# Substitutions in a nanobody directed at a freshwater metagenome protein

The target is an unannotated protein from a freshwater metagenome, possibly a single domain of it.

Target sequence: MLRDDADALDQLAETEFAAHEPLSLEIARLEKLPKAIRTRVLRLAIYAAGAPTGSLGADHITPIEAFITDWSGQGPSDLPGGVRVSRISGRLSLSR

Starting nanobody, numbered sequentially along the chain: EVQLVESGGGLVQAGGSLRLSCVASGIILSVHFLAWYRQPPGNERDWVATITREEPAQADSVKGRFTVSRDNAKNTLYLQMNSLEPEDTATYYCWDINSNIWGQGTLVTVSS

Every structure and binding outcome here is a computer prediction, not a measurement.

1. We begin with Phe33→Tyr, Thr52→Lys and Glu54→Lys together, and computed binding drops sharply. In the parent sequence, Phe33 of CDR1 rests against the target's Glu14, Phe17 and Leu44. In CDR2, Thr52 meets target Glu14 and Ala18, while Glu54 grazes Gln11 and Glu14. Lysines might seem to suit a nearby glutamate, but the candidate has no reliable placement, and we cannot tell which substitution is responsible.

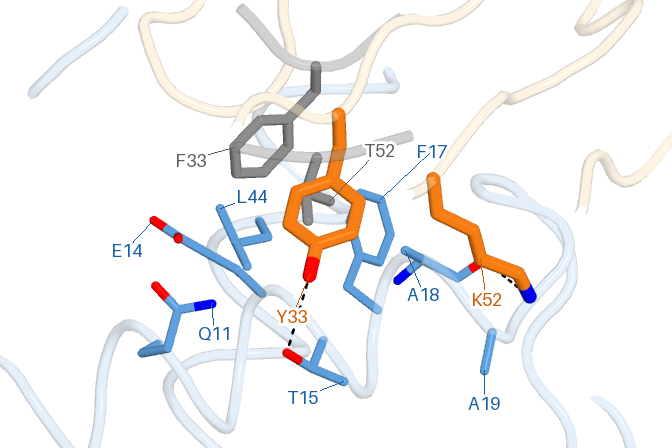
Phe33→Tyr and Thr52→Lys near target Glu14, Phe17, Ala18 and Leu44, with old side chains gray, new ones orange and target residues blue. Each close-up shows one of several predicted models, with close polar atoms joined by dashes; the discussion ignores those that don't recur across predictions.

2. Thr52→Ala, on its own, ranks far lower than the parent sequence. Threonine sits against the target's Glu14 and Ala18, whereas the shorter alanine only brushes them. The binder's Ala57 also loses touch with Ala18, which suggests that trimming this side chain loosens the surrounding loop as it is currently built.

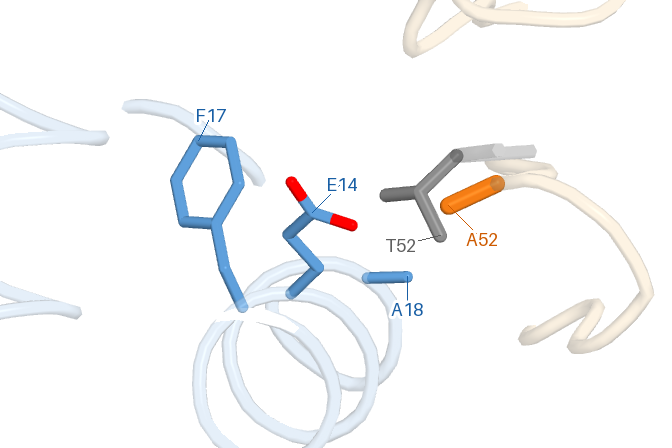
Thr52→Ala beside target Glu14, Phe17 and Ala18.

3. Next comes Glu55→Gly, which is predicted to impair binding severely. The CDR2 glutamate lies against Thr15 on a target helix, and without it no dependable complex emerges. Glycine removes that side chain and frees the backbone, and either effect could matter in this version of the loop.

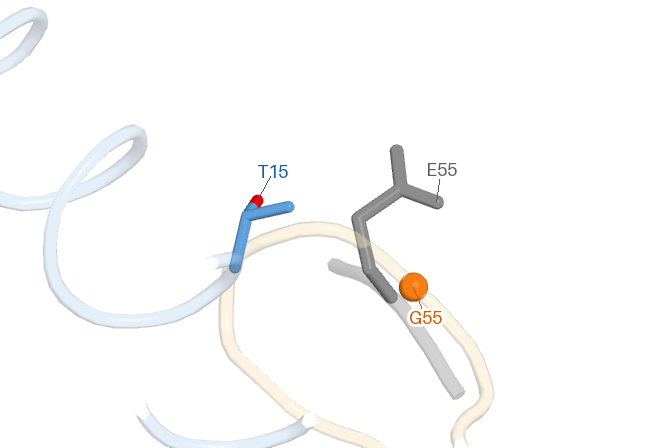
Glu55→Gly, laid onto the parent's pose, with target Thr15.

4. With Pro56→Thr, the candidate underperforms badly in silico. Neither residue makes a lasting contact with the target, yet the binder's Thr50 and Ala57 both let go of target Ala18, and Thr52 lets go of Glu14. Proline restricts the backbone, so it probably helps position its CDR2 neighbors.

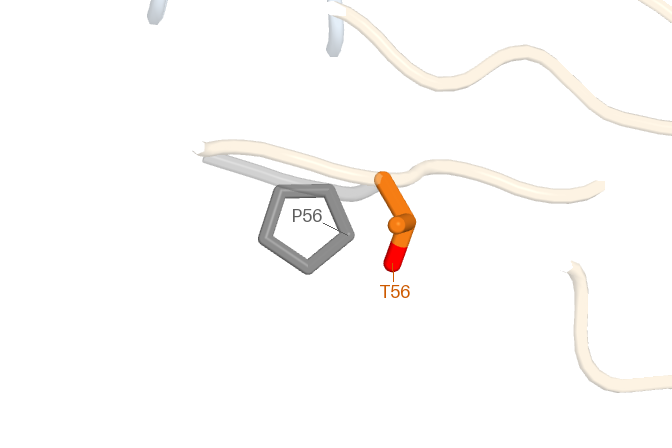
Pro56→Thr, with no target residue close enough to be drawn.

5. Gln58→Tyr sends computed binding far down. This CDR2 glutamine has no stable contact with the target to lose, and the tyrosine candidate cannot be placed with confidence. The contacts leave this result unexplained.

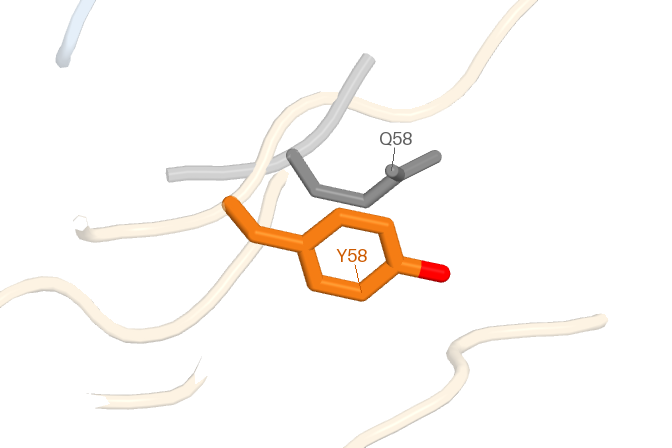
Pro56's neighbor in the substitution Gln58→Tyr, with no target residue near enough to show.

6. The candidate carrying Ala57→Gln ranks much lower. In the parent sequence, this CDR2 methyl group sits against the target's Ala18, near the end of the helix. With glutamine there is no convincing pose, plausibly because two facing alanines mark a close approach with little room for a long polar side chain.

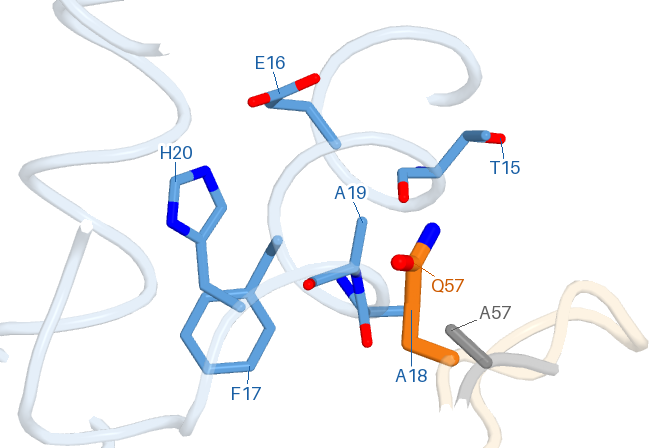
Ala57→Gln, overlaid on the parent's pose, near target Phe17, Ala18, Ala19 and His20.

7. For Thr52→Asn, the prediction is a large loss of binding. Threonine's contacts with target Glu14 and Ala18 give way to an uncertain placement of the whole binder. Asparagine is similar in size but more polar, and it may be a poor match for the methyl group of Ala18.

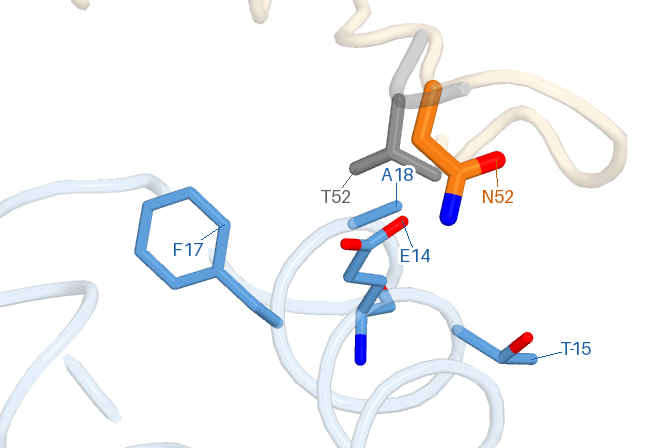
Thr52→Asn on the parent's pose, with target Glu14, Thr15, Phe17 and Ala18.

8. Arg53→Phe, Glu55→Trp and Asn100→Arg together underperform in silico. Phe53 trades a salt bridge with target Glu14 for packing against Glu14 and Tyr47, and Trp55 contacts Gln11 and Glu14 in place of Thr15. In CDR3, Arg100 meets target Leu23 and hydrogen-bonds to the Ala49 backbone, but brings positive charge near the target's Arg96, which asparagine only grazed. The binder's Val31 gains a backbone hydrogen bond to Tyr47, while Phe33 leaves Glu14 and picks up Tyr47 and Ala48. The electrostatic costs may outweigh the new contacts, though no substitution is isolated.

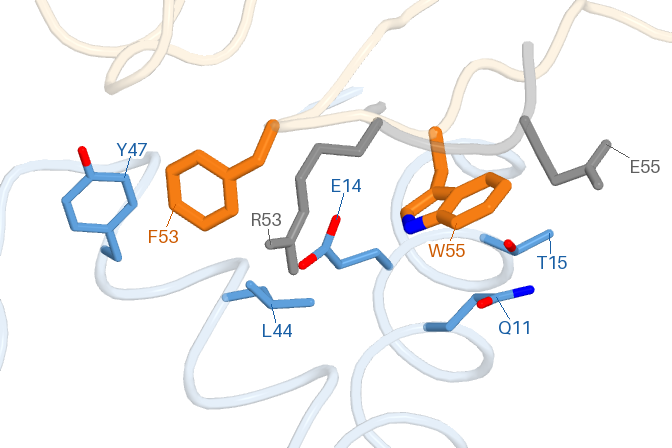
Glu55→Trp and Arg53→Phe near target Gln11, Glu14, Thr15 and Tyr47.

9. Combining Ala57→Val, Ile97→Pro and Asn100→Glu lowers computed binding steeply. In the parent sequence, Ala57 touches target Ala18, Ile97 of CDR3 covers Pro22 and Ala48, and Asn100 skims Arg96. The candidate finds no trustworthy pose. Valine could crowd the helix and proline could distort CDR3, but we cannot separate these possibilities.

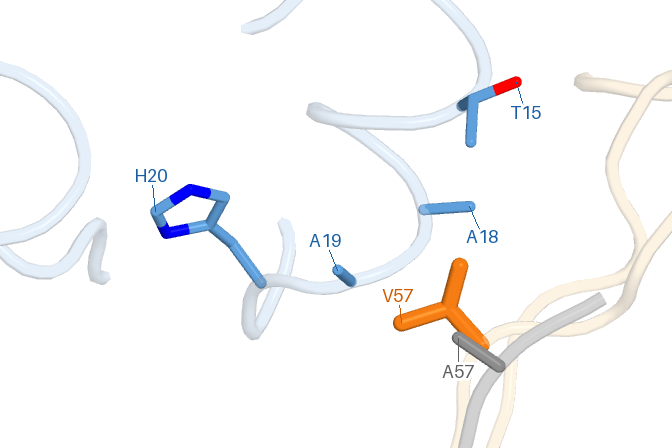
Ala57→Val, superimposed on the parent's pose, near target Ala18, Ala19 and His20.

10. Now Thr52→Ala, Glu55→Gly and Pro56→Thr arrive together, and the candidate outperforms the parent sequence in silico. Each was strongly unfavorable alone, and the contacts do not explain the reversal. Ala52 only brushes target Glu14 and Ala18, Gly55 gives up packing on Thr15 and grazes Ala18, Thr56 newly grazes Ala18, and Ala57 loses its contact there. Perhaps the three jointly allow a CDR2 shape that none allows singly. All three pass into the new parent sequence.

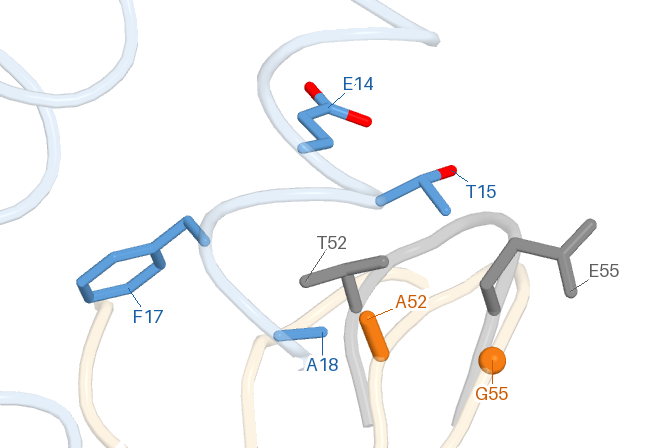
Thr52→Ala and Glu55→Gly with target Glu14, Thr15, Phe17 and Ala18.

11. Ala57→Gly is predicted to improve binding, and we carry it forward. In the altered loop, Ala57 rests on the target's Ala19. Glycine instead forms a backbone-to-backbone hydrogen bond with Ala18, and the binder's Glu54 gains a backbone hydrogen bond to Thr15. Removing the methyl group seems to let the main chain settle against the end of the helix.

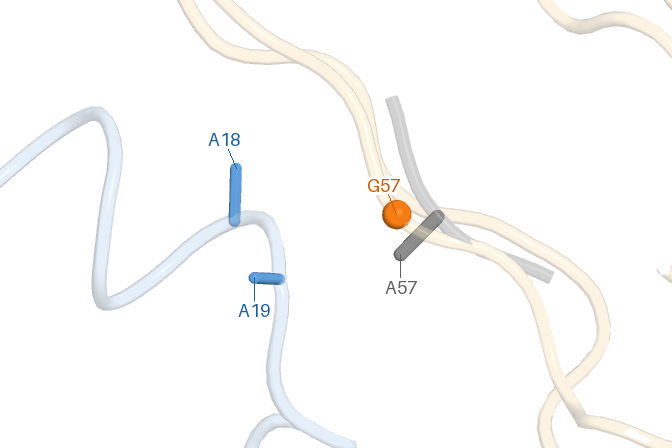
Ala57→Gly beside target Ala18 and Ala19.

12. With Thr50→Val, computed binding goes down. This CDR2 substitution swaps a hydroxyl for a methyl, keeping the contact with target Ala18 and adding Pro22. The binder's Phe33 gains Ala48, and Glu54 makes further backbone hydrogen bonds with Glu14 and Thr15, but Trp95 of CDR3 loses Pro22. The hydroxyl may be useful, or a more hydrophobic residue may disturb the packing around that proline.

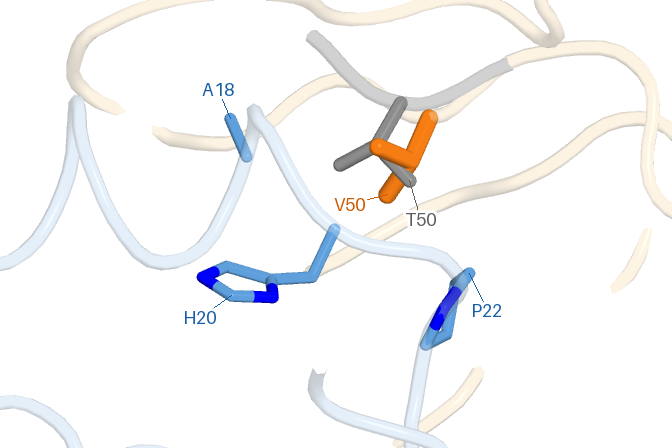
Thr50→Val near target Ala18, His20 and Pro22.

13. Gly57→Asn underperforms by a wide margin in silico. Asparagine lies against the target's Ala19 and hydrogen-bonds to its backbone, but glycine's main-chain bond with Ala18 disappears. So do the binder's Thr50 contact with Ala18 and its Glu54 bond to Thr15. A side chain here apparently holds the loop away from the helix, costing more than it adds.

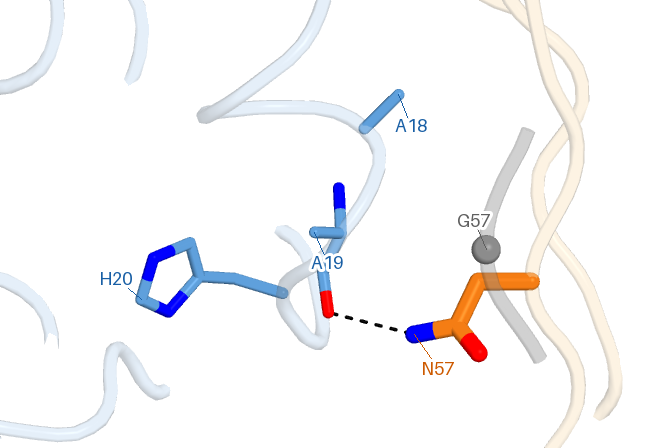
Gly57→Asn with target Ala18, Ala19 and His20.

14. The Gly55→Asp candidate ranks lower. Glycine only skims the target's Thr15 and Ala18, whereas aspartate presses against Thr15 and hydrogen-bonds to it. In exchange, the binder's Glu54 loses its backbone bond to that same threonine. The remodelled loop may depend more on glycine's flexibility than on a direct contact at this position.

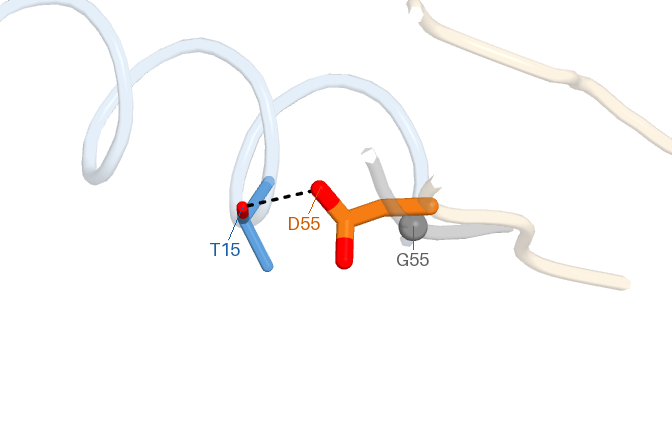
Gly55→Asp next to target Thr15.

15. Phe33→Val, Gly55→Tyr and Gly57→Trp, taken together, are predicted to weaken binding greatly. They shrink the side chain facing target Glu14, Phe17 and Leu44, and put large rings where two glycines approach the helix near Ala18. No reliable complex results. Crowding at binder position 57 would fit the earlier candidates, but valine and tyrosine cannot be judged separately.

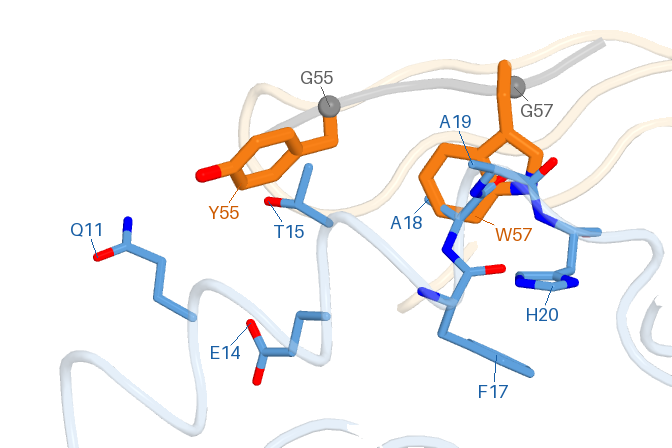
Gly57→Trp and Gly55→Tyr, laid onto the parent's pose, near target Thr15, Ala18, Ala19 and His20.

16. Under Gly57→Asp, computed binding falls a long way. The parent sequence has a backbone hydrogen bond to target Ala18 here, while the candidate has no settled pose. Aspartate probably shares asparagine's problem of size, and its negative charge is also likely to be unwelcome near the exposed carbonyls that end a helix.

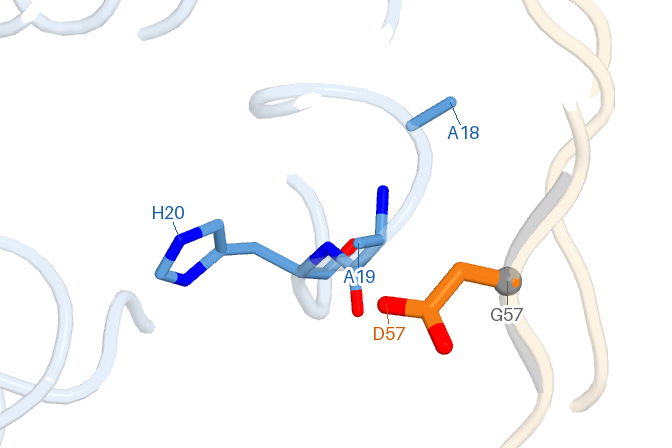
Gly57→Asp, overlaid on the parent's pose, with target Ala18, Ala19 and His20.

17. Phe33→Ile ranks higher and joins the parent sequence. Isoleucine keeps phenylalanine's partners on the target, Glu14, Phe17 and Leu44, and the gains appear elsewhere. The binder's framework Tyr37 reaches Pro22, Arg53 adds Gln11, and Trp95 adds Ala48. A smaller hydrophobic side chain seems to fill the same patch while letting the two surfaces close together.

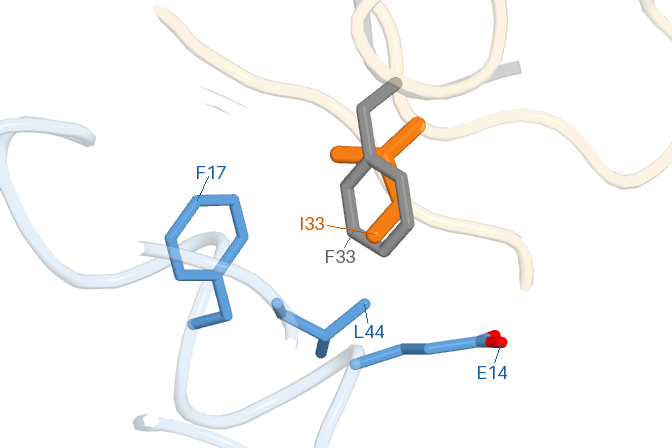
Phe33→Ile against target Glu14, Phe17 and Leu44.

18. Thr50→Ile is predicted to impair binding. Threonine touches the target's Ala18, and isoleucine extends this to Phe17 and Pro22 with no contact lost elsewhere, so the contacts alone do not account for the decline. Valine and isoleucine both lack threonine's hydroxyl, which suggests that this position favors a small, partly polar residue.

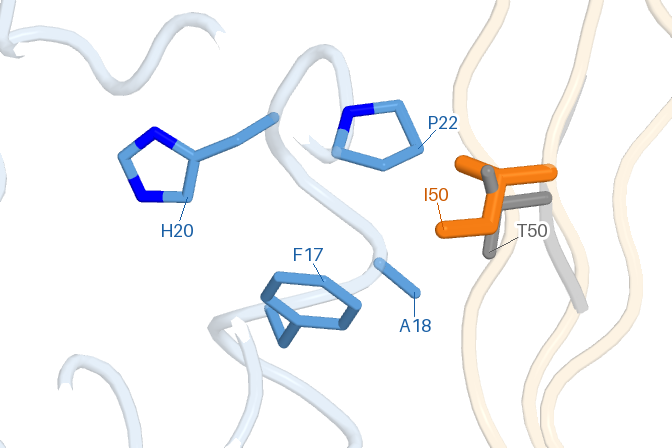
Thr50→Ile among target Phe17, Ala18, His20 and Pro22.

19. Val31→Asn, Glu54→Leu and Ser99→Thr leave computed binding essentially unchanged. Binder positions 31 in CDR1 and 99 in CDR3 make no lasting target contact before or after. At position 54, the backbone hydrogen bond to target Thr15 gives way to leucine packing against Gln11, perhaps an even trade. We keep the parent sequence as it is.

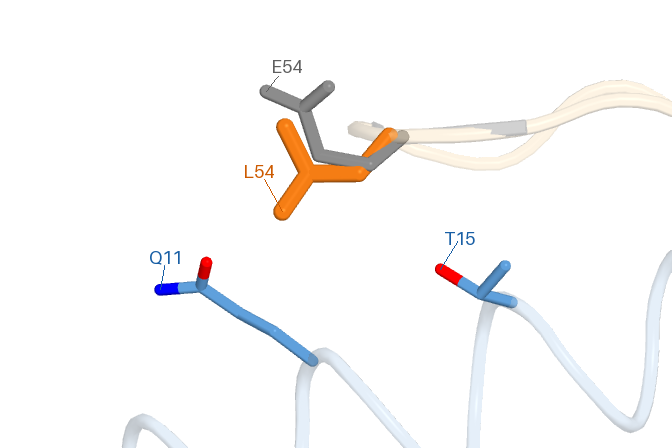
Glu54→Leu near target Gln11 and Thr15.

The best design overall is candidate 17, which carries Phe33→Ile, Thr52→Ala, Glu55→Gly, Pro56→Thr and Ala57→Gly. It far outperforms the starting nanobody in silico, and its interface is predicted with confidence.

Final sequence: EVQLVESGGGLVQAGGSLRLSCVASGIILSVHILAWYRQPPGNERDWVATIAREGTGQADSVKGRFTVSRDNAKNTLYLQMNSLEPEDTATYYCWDINSNIWGQGTLVTVSS

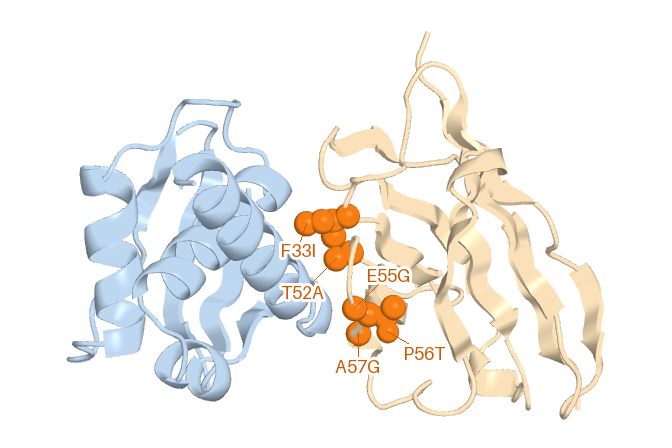
The whole final complex, with the target pale blue, the binder pale orange and side chains that differ from the start as orange spheres.

So what does this target want? The predictions favor a hydrophobic core spanning two of its helices and the loop from His20 to Leu23. The binder's Ile33, preferred over phenylalanine, covers target Glu14, Phe17 and Leu44. Framework aromatics meet the loop, with Trp47 on His20, Glu21 and Pro22, and Tyr37 on Pro22. From CDR3, Trp95 covers Pro22, Leu23 and Ala48, while Ile97 covers Phe17, Pro22 and Ala48. Tyr37, Trp47 and Trp95 are never varied, so their roles rest on contacts alone.

Along the target helix from Gln11 to Ala19, the predictions favor a close-fitting CDR2 with small residues. Thr50 rests on Ala18, Ala52 now rests on Glu14, and the backbones of Glu54 and Gly57 hydrogen-bond to Thr15 and Ala18. Arg53 supplies a positive charge for Glu14 and also touches Gln11. Ala52, Gly55 and Thr56 are favored as a set, since each does poorly alone.

The computed results argue against any side chain at binder position 57, against valine or isoleucine at 50, and against aspartate at 55. They also disfavor asparagine at 52 and tyrosine at 58, both tried only in the starting loop. Added contacts are not enough here, and the favored design is the one that appears to let the CDR2 backbone lie close against the helix.